Engineer: The target is a bacterial DUF4258 domain-containing protein: MPTFLSYKEDKMSSFEPPYFEIVTPLGIKVRTTLSHWTKIITIKHPIMAGQENIVKQTLQFPTEIRRSKTDLDVYLYYKYQLPYFVCVVAKHLNRDGFIITAYRTNNIKRGDLIWTT

The starting binder is an antibody Fv: VH: DVQLQESGPSLVKPSQTLSLTCSVTGDSIRYAFWSWIRKFPGNRLEYMGYVFKKGRLYYNPSLKSRISITRDTSKNQYYLDLNSVTTEDTATYYCANIALEYWGQGTLVTVSA VL: DIVLTQSPATLSVTPGNSVSLSCRASQSVQNYLHWYQQKSHESPRLLIKYVAIRESGIPSRFSGSGSGTDFTLSINSVETEDFGMYFCQQRYGGSYTFGGGTKLEIK

Here is the predicted structure of the unmutated complex.
């Protein structure tokens, strides 16, 4: 289960250059930094180590995008990757956003469906 | 629960513009993509297009020069305009969410002189 | 345009028997293939998404299989409420197309 606490740290690192950034189907440029990505793959979800390409693909060409009901600025980008989904959780701001976390899951349960392929 | 309802004329003359409204209740349309679909006599379905915010839309290439899909988030409505209609545009028109999970009841539009 | 060809156009079946409906794509749509049911005077209803994932509330007698260009909807032990039109739909590559449909009718 992702948590919202980690996104505060990413917002505070606005001086660090992007590790990567992707424009999503919603027209939002979502980014992460190397320090935040390192935290994801060493602390939160180690299985995502080396999975930058699928995270980029999930943001750019998601299977579904869902909007969080508990934090209306949070969006969940899902990509079907047989036999599981990859989920990239992002906080959207005006025209940009940042990755809160990324993980693998067997199902899509959270949020209102707002986009699909 | 999200509900969609089509409204507009049931009879349109050839060469005129067919204009339909989809009214959405149960959630705001602002944060999602929304679809139009039509079913011809003979049960053939055609996906017409979708709309989100400005610049984020899709039109079926067979309709591209004639179709416009727009929205008004303050009224929680989105719209279909199909220009220069002919009798070939006689169909039941449906609005639906992007995933085609929630559909309106459909409205029959007949194009006839 | 990706063309979806459904066969047969009409399928007559006695309730209790099982059937398979075919959908073939003119080029690969990977796993972005979905199935809809439409009964007379009703709006289409989503049955199966992403080839094989049943939508919530859909009976287990409905199942989907296939990949790439060749897809099947199976209905095990057809019930009287199952008669109507069945459509496949694809969303691959930014285009959205429907097959021509299969009419399932009582034999």
């Amino acid at each position: 289960m992702p948590t919202f606490l980690s996104y505060k740290e990413d917002k505070m690192s606005s001086f660090e250059p992007p590790y990567f950034e992707i424009v999503t189907p919603l027209g939002i440029k979502v980014r992460t930094t190397l320090s935040h990505w390192t935290k994801i793959i060493t602390i939160k979800h180690p299985i995502m180590a080396g999975q930058e390409n699928i995270v980029k693909q999930t943001l750019q060409f998601p299977t579904e995008i869902r909007r969080s009901k508990t934090d209306l600025d949070v969006y969940l980008y899902y990509k079907y990757q047989l036999p599981y989904f990859v989920c990239v959780v992002a906080k959207h701001l005006n025209r940009d956003g940042f990755i809160i976390t990324a993980y693998r899951t067997n199902n899509i349960k959270r949020g209102d469906l707002i986009w699909t392929t | 629960d999200v509900q969609l309802q089509e409204s507009g004329p049931s009879l349109v003359k050839p060469s005129q513009t067919l204009s339909l409204t989809c009214s959405v209740t149960g959630d705001s349309i602002r944060y999602a993509f929304w679809s139009w679909i039509r079913k011809f006599p003979g049960n053939r379905l055609e996906y017409m297009g979708y709309v989100f915010k400005k610049g984020r839309l899709y039109y079926n290439p067979s309709l591209k020069s004639r179709i416009s899909i727009t929205r008004d988030t303050s009224k929680n409505q989105y719209y279909l305009d199909l220009n220069s209609v002919t009798t070939e545009d006689t169909a039941t028109y449906y609005c639906a969410n992007i995933a085609l999970e929630y559909w309106g009841q459909g409205t029959l539009v007949t194009v006839s002189a | 345009d990706i063309v979806l060809t459904q066969s047969p156009a009409t399928l007559s079946v006695t309730p209790g028997n099982s059937v398979s409906l075919s959908c073939r794509a003119s080029q690969s749509v990977q796993n972005y293939l979905h199935w809809y049911q439409q009964k007379s005077h009703e709006s289409p209803r989503l049955l199966i998404k992403y080839v094989a994932i049943r939508e919530s509330g859909i009976p287990s007698r409905f199942s989907g299989s296939g990949s790439g260009t060749d897809f099947t909807l199976s209905i095990n032990s057809v019930e009287t409420e199952d008669f109507g039109m069945y459509f496949c739909q694809q969303r691959y590559g930014g285009s959205y197309t429907f097959g021509g449909g299969t009419k399932l009718e009582i034999k």

Where do they meet?

Analyst: Mostly on the target's strands. VH covers the target's V23 to I28 region and much of its C-terminal strand, D112 to T116, while VL faces T63, E64 and the terminal T117. Antibody residues carry a VH or VL label, unlabelled residues are the target's, and numbering is sequential along each chain. All structures and binding outcomes here are computed predictions, not measurements.

Engineer: VL Y96 rests against T117 and hydrogen-bonds to the T116 backbone. What does VL Y96L do?

Analyst: It is predicted to be strongly deleterious. The variant has no reliable pose, but leucine lacks both the hydroxyl and the ring, so it probably holds the target's tail less well.

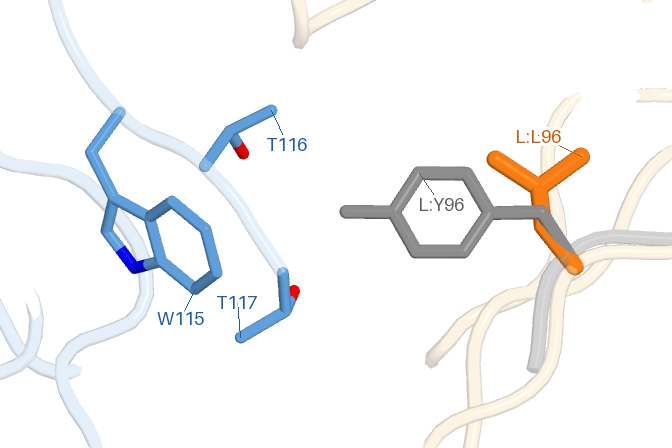
VL Y96L overlaid on the template's pose near W115, T116 and T117, with the old side chain gray, the new one orange and target residues blue. Only one of the repeated predictions is pictured each time, with dashes for its possible hydrogen bonds; the text counts only contacts that most of the models share.

Engineer: VH A99, in CDR-H3, touches L113 and T116. How about VH A99S?

Analyst: The prediction is strongly deleterious, with no dependable placement of the antibody. A hydroxyl may be costly to bury beside the nonpolar L113.

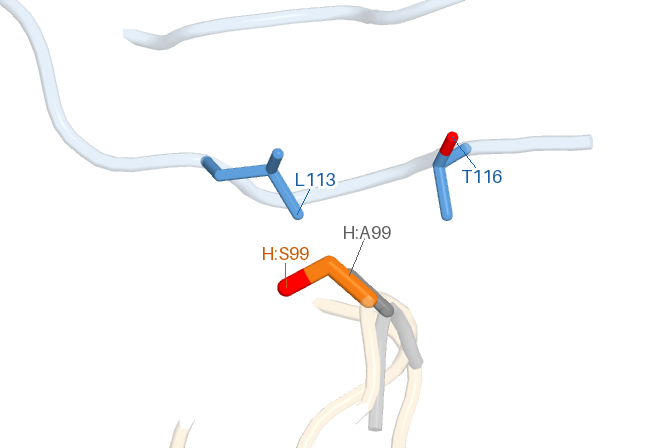
VH A99S with target L113 and T116.

Engineer: VH K53Y replaces a CDR-H2 lysine that hydrogen-bonds to the L26 backbone. What follows?

Analyst: A large deleterious effect is predicted, and the pose becomes uncertain. A rigid ring probably cannot reach the backbone carbonyl as the flexible lysine does.

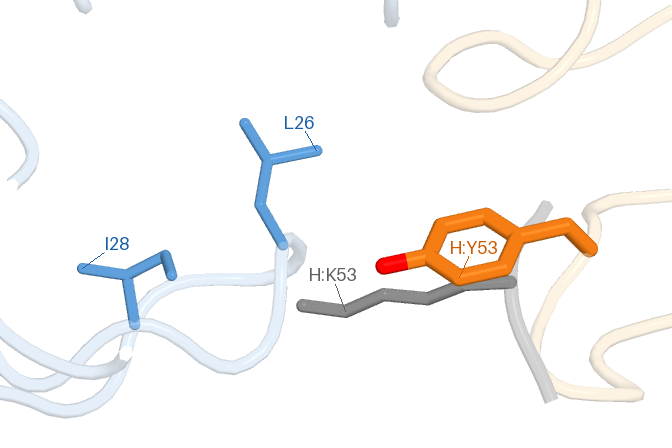
VH K53Y with target L26 and I28.

Engineer: VL Y32, in CDR-L1, lies against T117. What about VL Y32S?

Analyst: That is predicted to be highly deleterious. There is no trustworthy complex to inspect, but serine is presumably too short to cover the target's last residue.

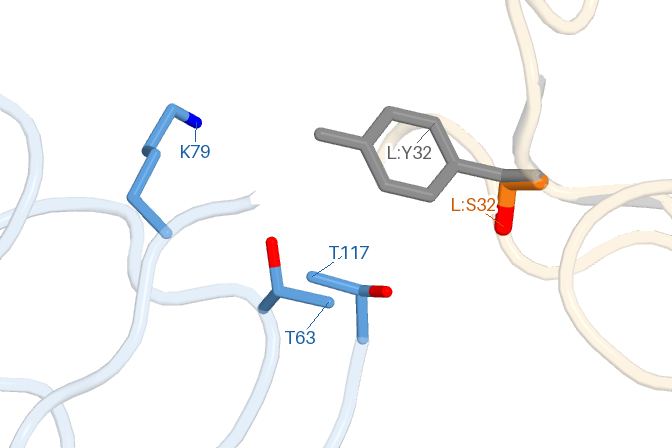
VL Y32S overlaid on the template's pose, with target T63, K79 and T117.

Engineer: VH Y31, in CDR-H1, leans on R67. How does VH Y31W fare?

Analyst: It comes out as strongly deleterious in the prediction, without a settled pose. Either ring can stack on arginine in principle, so the indole's bulk or the missing hydroxyl may be responsible.

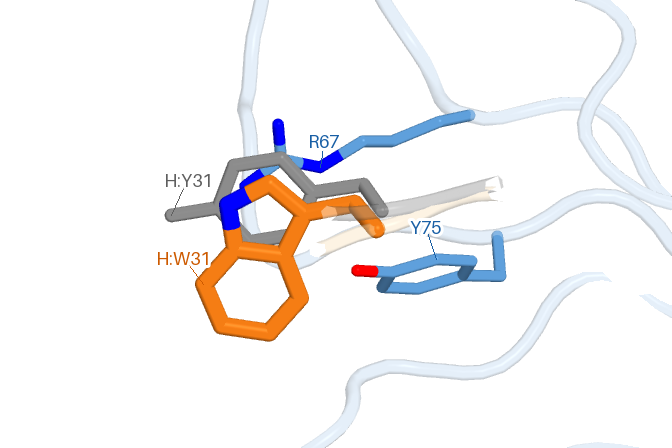
VH Y31W with target R67 and Y75.

Engineer: VH I98, in CDR-H3, contacts W115 and T116. What happens with VH I98L?

Analyst: It is predicted to be severely deleterious, so the starting design remains the template. No clear binding mode emerges. Since leucine matches isoleucine in size and hydrophobicity, the position of the branch likely matters.

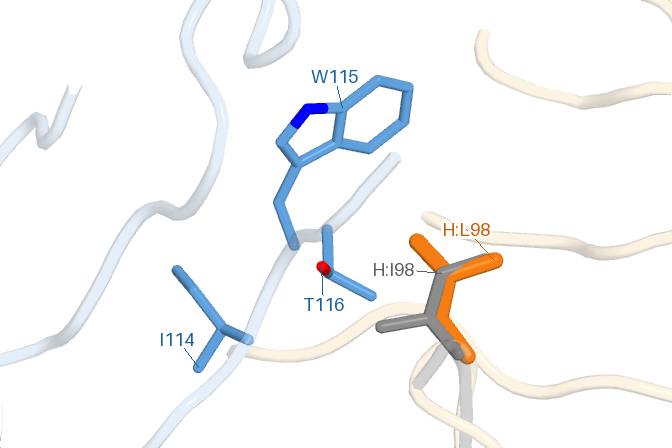
VH I98L with target I114, W115 and T116.

Engineer: VL Y50, in CDR-L2, touches T63 and hydrogen-bonds to E64 and T116. And VL Y50H?

Analyst: This mutation is predicted to be beneficial, and the variant becomes the template. Histidine gives up both hydrogen bonds, keeps T63 and adds contact with Y80. Elsewhere, VL H34 gains a hydrogen bond to the T117 backbone, while packing is lost between VL Y96 and T117 and between VH R56 and L26. The smaller ring may let the target's tail settle differently against VL.

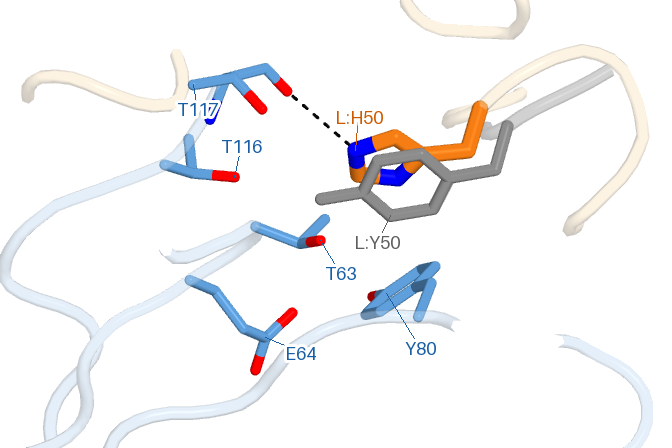
VL Y50H with target T63, E64, Y80, T116 and T117.

Engineer: VH F33 sits against L26 and W115, and its backbone hydrogen-bonds to that of I114. What does VH F33G do on the new template?

Analyst: It is expected to be strongly deleterious, and the pose is unresolved. Glycine removes a ring that bridges two target segments, and its flexibility may also loosen the backbone pairing.

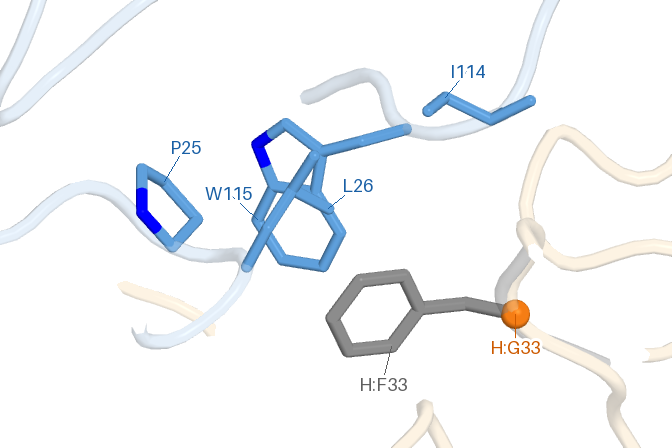
VH F33G overlaid on the template's pose, with target P25, L26, I114 and W115.

Engineer: In this template VH I98 contacts just W115. What about VH I98F?

Analyst: The predicted effect is heavily deleterious. No convincing complex forms, perhaps because the ring is too large for the space beside W115.

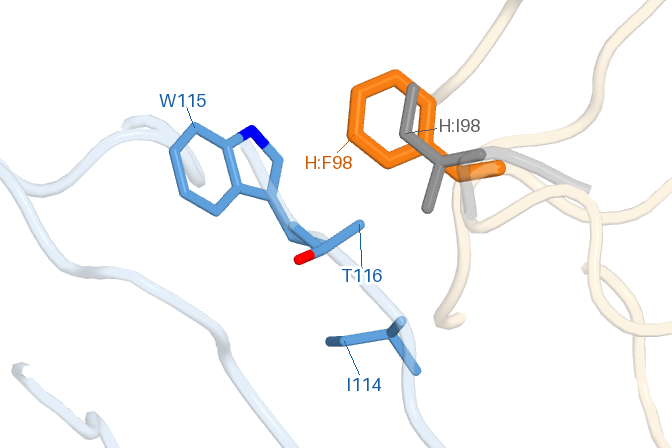
VH I98F with target I114, W115 and T116.

Engineer: And VH I98K, at that same contact with W115?

Analyst: Lysine is also predicted to be strongly deleterious. It keeps W115 and hydrogen-bonds to the T116 backbone. VH A99 regains T116, VL K49 forms a salt bridge with E64, and VL Y96 bonds to the T117 backbone. However, VH Y50 leaves W115, and the backbone bonds from VH R56 to T24 and VL H34 to T117 disappear. Those losses and the cost of burying a charge plausibly outweigh the gains.

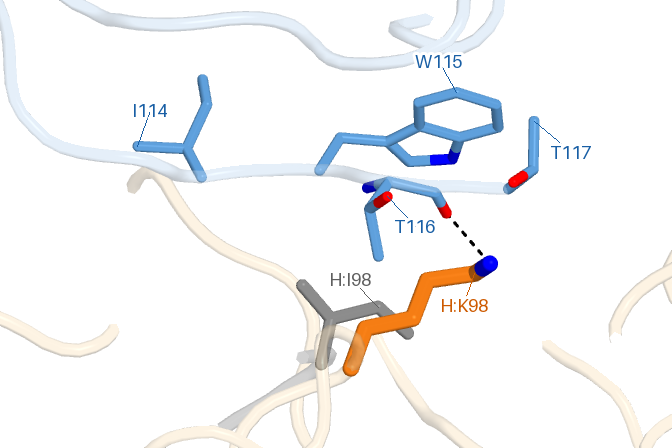
VH I98K with target I114, W115, T116 and T117.

Engineer: The template's VH A99 touches only L113. How does VH A99T do?

Analyst: A strongly deleterious result is predicted. Threonine reaches both L113 and T116, and VL K49 pairs with E64, but the backbone hydrogen bond between VH F33 and I114 is lost. The extra bulk may push the target strand away. Together with serine, this suggests a spot suited to a small, nonpolar side chain.

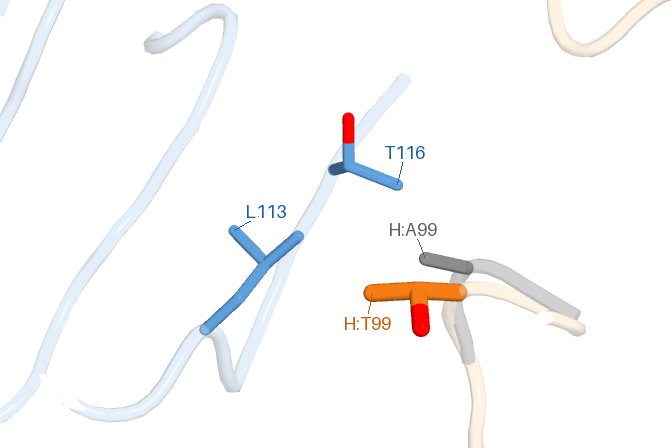
VH A99T with target L113 and T116.

Engineer: VH Y50, in CDR-H2, rests on W115. What comes of VH Y50V?

Analyst: It is predicted to be very deleterious, leaving the antibody without a reliable position. Valine probably falls short of the tryptophan that the aromatic ring reaches.

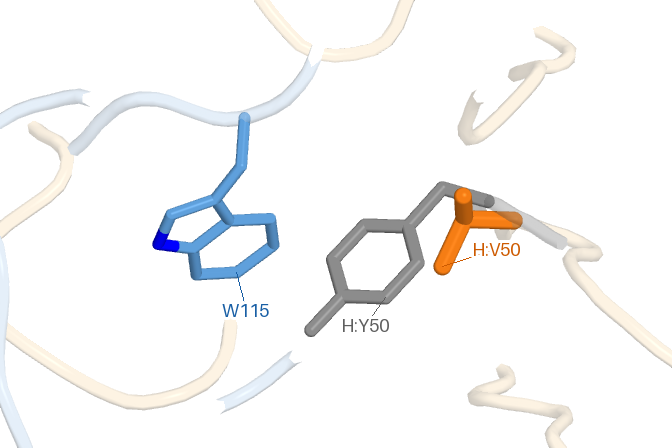
VH Y50V overlaid on the template's pose, with target W115.

Engineer: VL N31, in CDR-L1, has no consistent contact with the target. What does VL N31V do?

Analyst: The prediction is beneficial, so it joins VL Y50H in the template. Valine only grazes Y80, and VL K49 gains the salt bridge to E64. A nonpolar group may suit the edge of Y80, but so light a touch explains little, and the same salt bridge appears in deleterious variants.

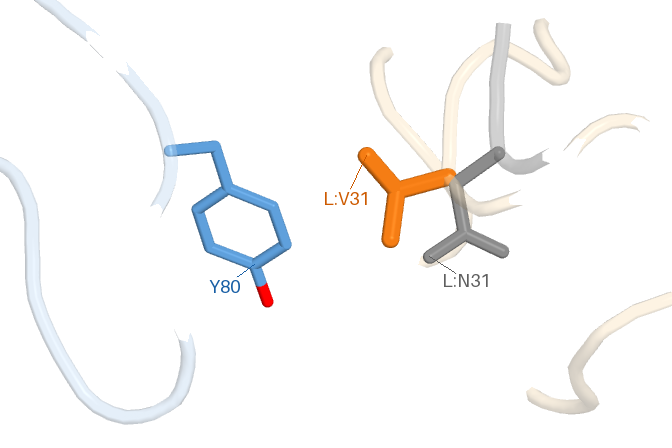
VL N31V with target Y80.

Engineer: VH R56, in CDR-H2, hydrogen-bonds to the backbones of T24 and P25 and lies along P25 and G27. What about VH R56P?

Analyst: It is predicted to be strongly deleterious. Proline merely brushes P25, L26 and G27, and VH K53 loses its bond to L26. Proline cannot donate arginine's hydrogen bonds and may also distort the CDR.

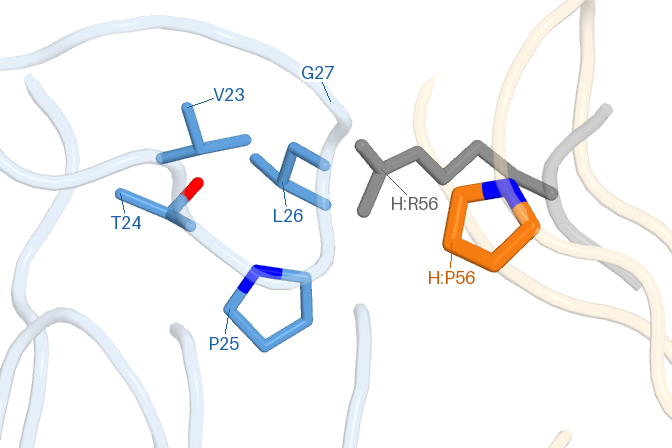
VH R56P with target V23, T24, P25, L26 and G27.

Engineer: Nearby, VH F52 presses against L26. How does VH F52G fare?

Analyst: The computed effect is large and deleterious. Glycine makes no lasting contact, and the backbone bonds from VH K53 to L26 and from VH R56 to T24 and P25 all vanish. The ring likely helps align the target loop with those donors.

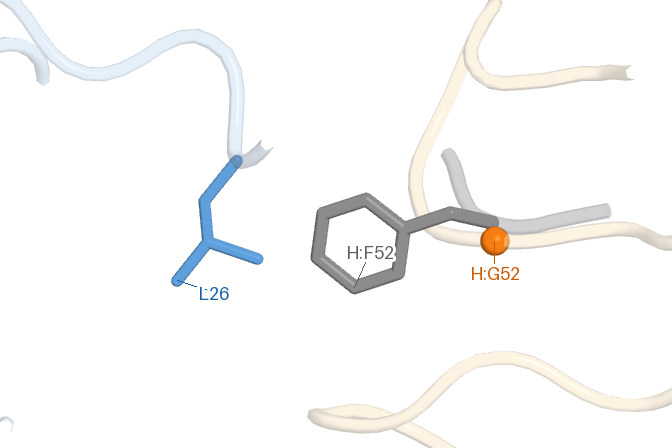
VH F52G with target L26.

Engineer: VL V31 just grazes Y80. What happens with VL V31D?

Analyst: Aspartate is predicted to be strongly deleterious. It has no stable target contact, and the salt bridge between VL K49 and E64 is lost. Its negative charge may be unwelcome on the side facing E64.

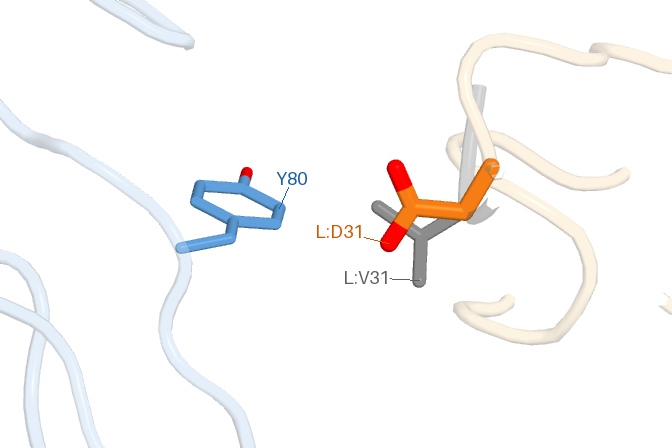
VL V31D with target Y80.

Engineer: What does VH R56S do, replacing the arginine that bonds to the T24 and P25 backbones?

Analyst: It is predicted to be deleterious, though less so than proline. Serine retains only a faint contact with P25 and is probably too short for those bonds. VH K53 keeps its bond to L26, which may account for the smaller penalty.

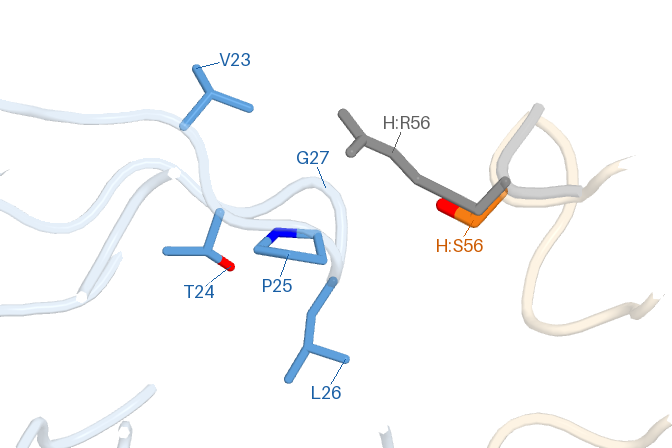
VH R56S with target V23, T24, P25, L26 and G27.

Engineer: And VH I98E, replacing the isoleucine against W115?

Analyst: That is predicted to be severely deleterious, with no credible pose. Burying a carboxylate is likely costly, and the results for leucine, phenylalanine and lysine suggest that this position needs isoleucine's shape as well as its hydrophobicity.

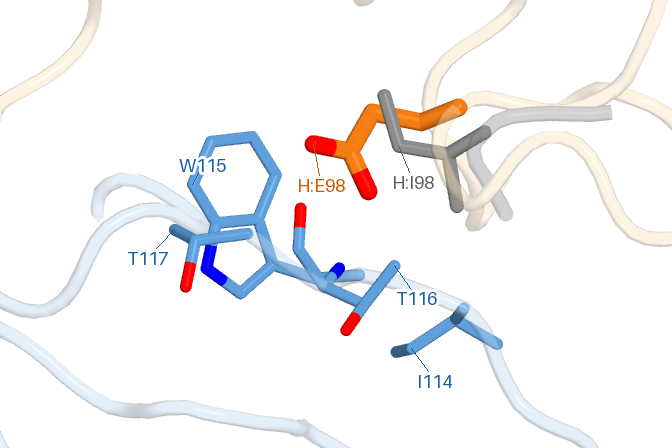
VH I98E overlaid on the template's pose, with target I114, W115, T116 and T117.

Engineer: Which design is best overall?

Analyst: The one carrying VL N31V/Y50H: VH: DVQLQESGPSLVKPSQTLSLTCSVTGDSIRYAFWSWIRKFPGNRLEYMGYVFKKGRLYYNPSLKSRISITRDTSKNQYYLDLNSVTTEDTATYYCANIALEYWGQGTLVTVSA VL: DIVLTQSPATLSVTPGNSVSLSCRASQSVQVYLHWYQQKSHESPRLLIKHVAIRESGIPSRFSGSGSGTDFTLSINSVETEDFGMYFCQQRYGGSYTFGGGTKLEIK

It is predicted to be far better than the start, with a confidently modelled interface. In this complex VL H50 touches T63 and joins VL H34 in hydrogen-bonding to the T117 backbone. VL I53 rests on F85, and VL K49 pairs with E64 while staying near the like-charged R66.

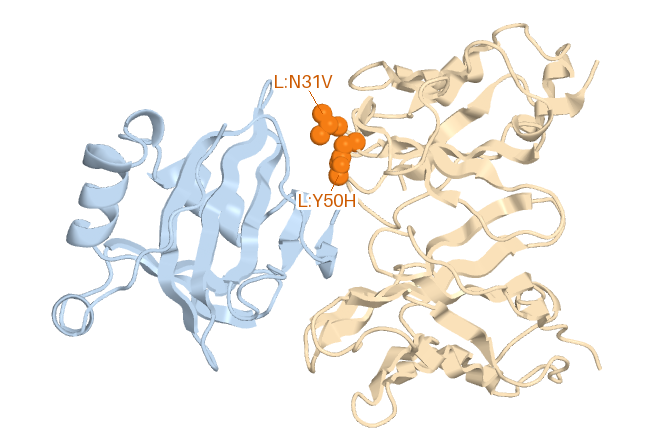
The whole final complex, with the target pale blue, the binder pale orange and the VL N31V/Y50H side chains as orange spheres.

Engineer: So what does this target want from a binder?

Analyst: The predictions favor a close nonpolar fit along L113 to W115, with isoleucine at VH 98, alanine at VH 99, the rings of VH F33 and VH Y50, and backbone pairing between VH F33 and I114. At the T24 to G27 turn, they favor VH F52 against L26 and the long donors VH K53 and VH R56 reaching the backbone. Tyrosine is preferred at VH 31 beside R67, and at VL 32 and VL 96 near the tail.

The predicted gains lie in VL, with the smaller histidine ring at position 50 and a nonpolar valine at position 31. The changes to avoid are stripping interface rings, enlarging VH Y31 or VH A99, reshaping or charging VH I98, replacing the CDR-H2 donors, and putting aspartate at VL 31.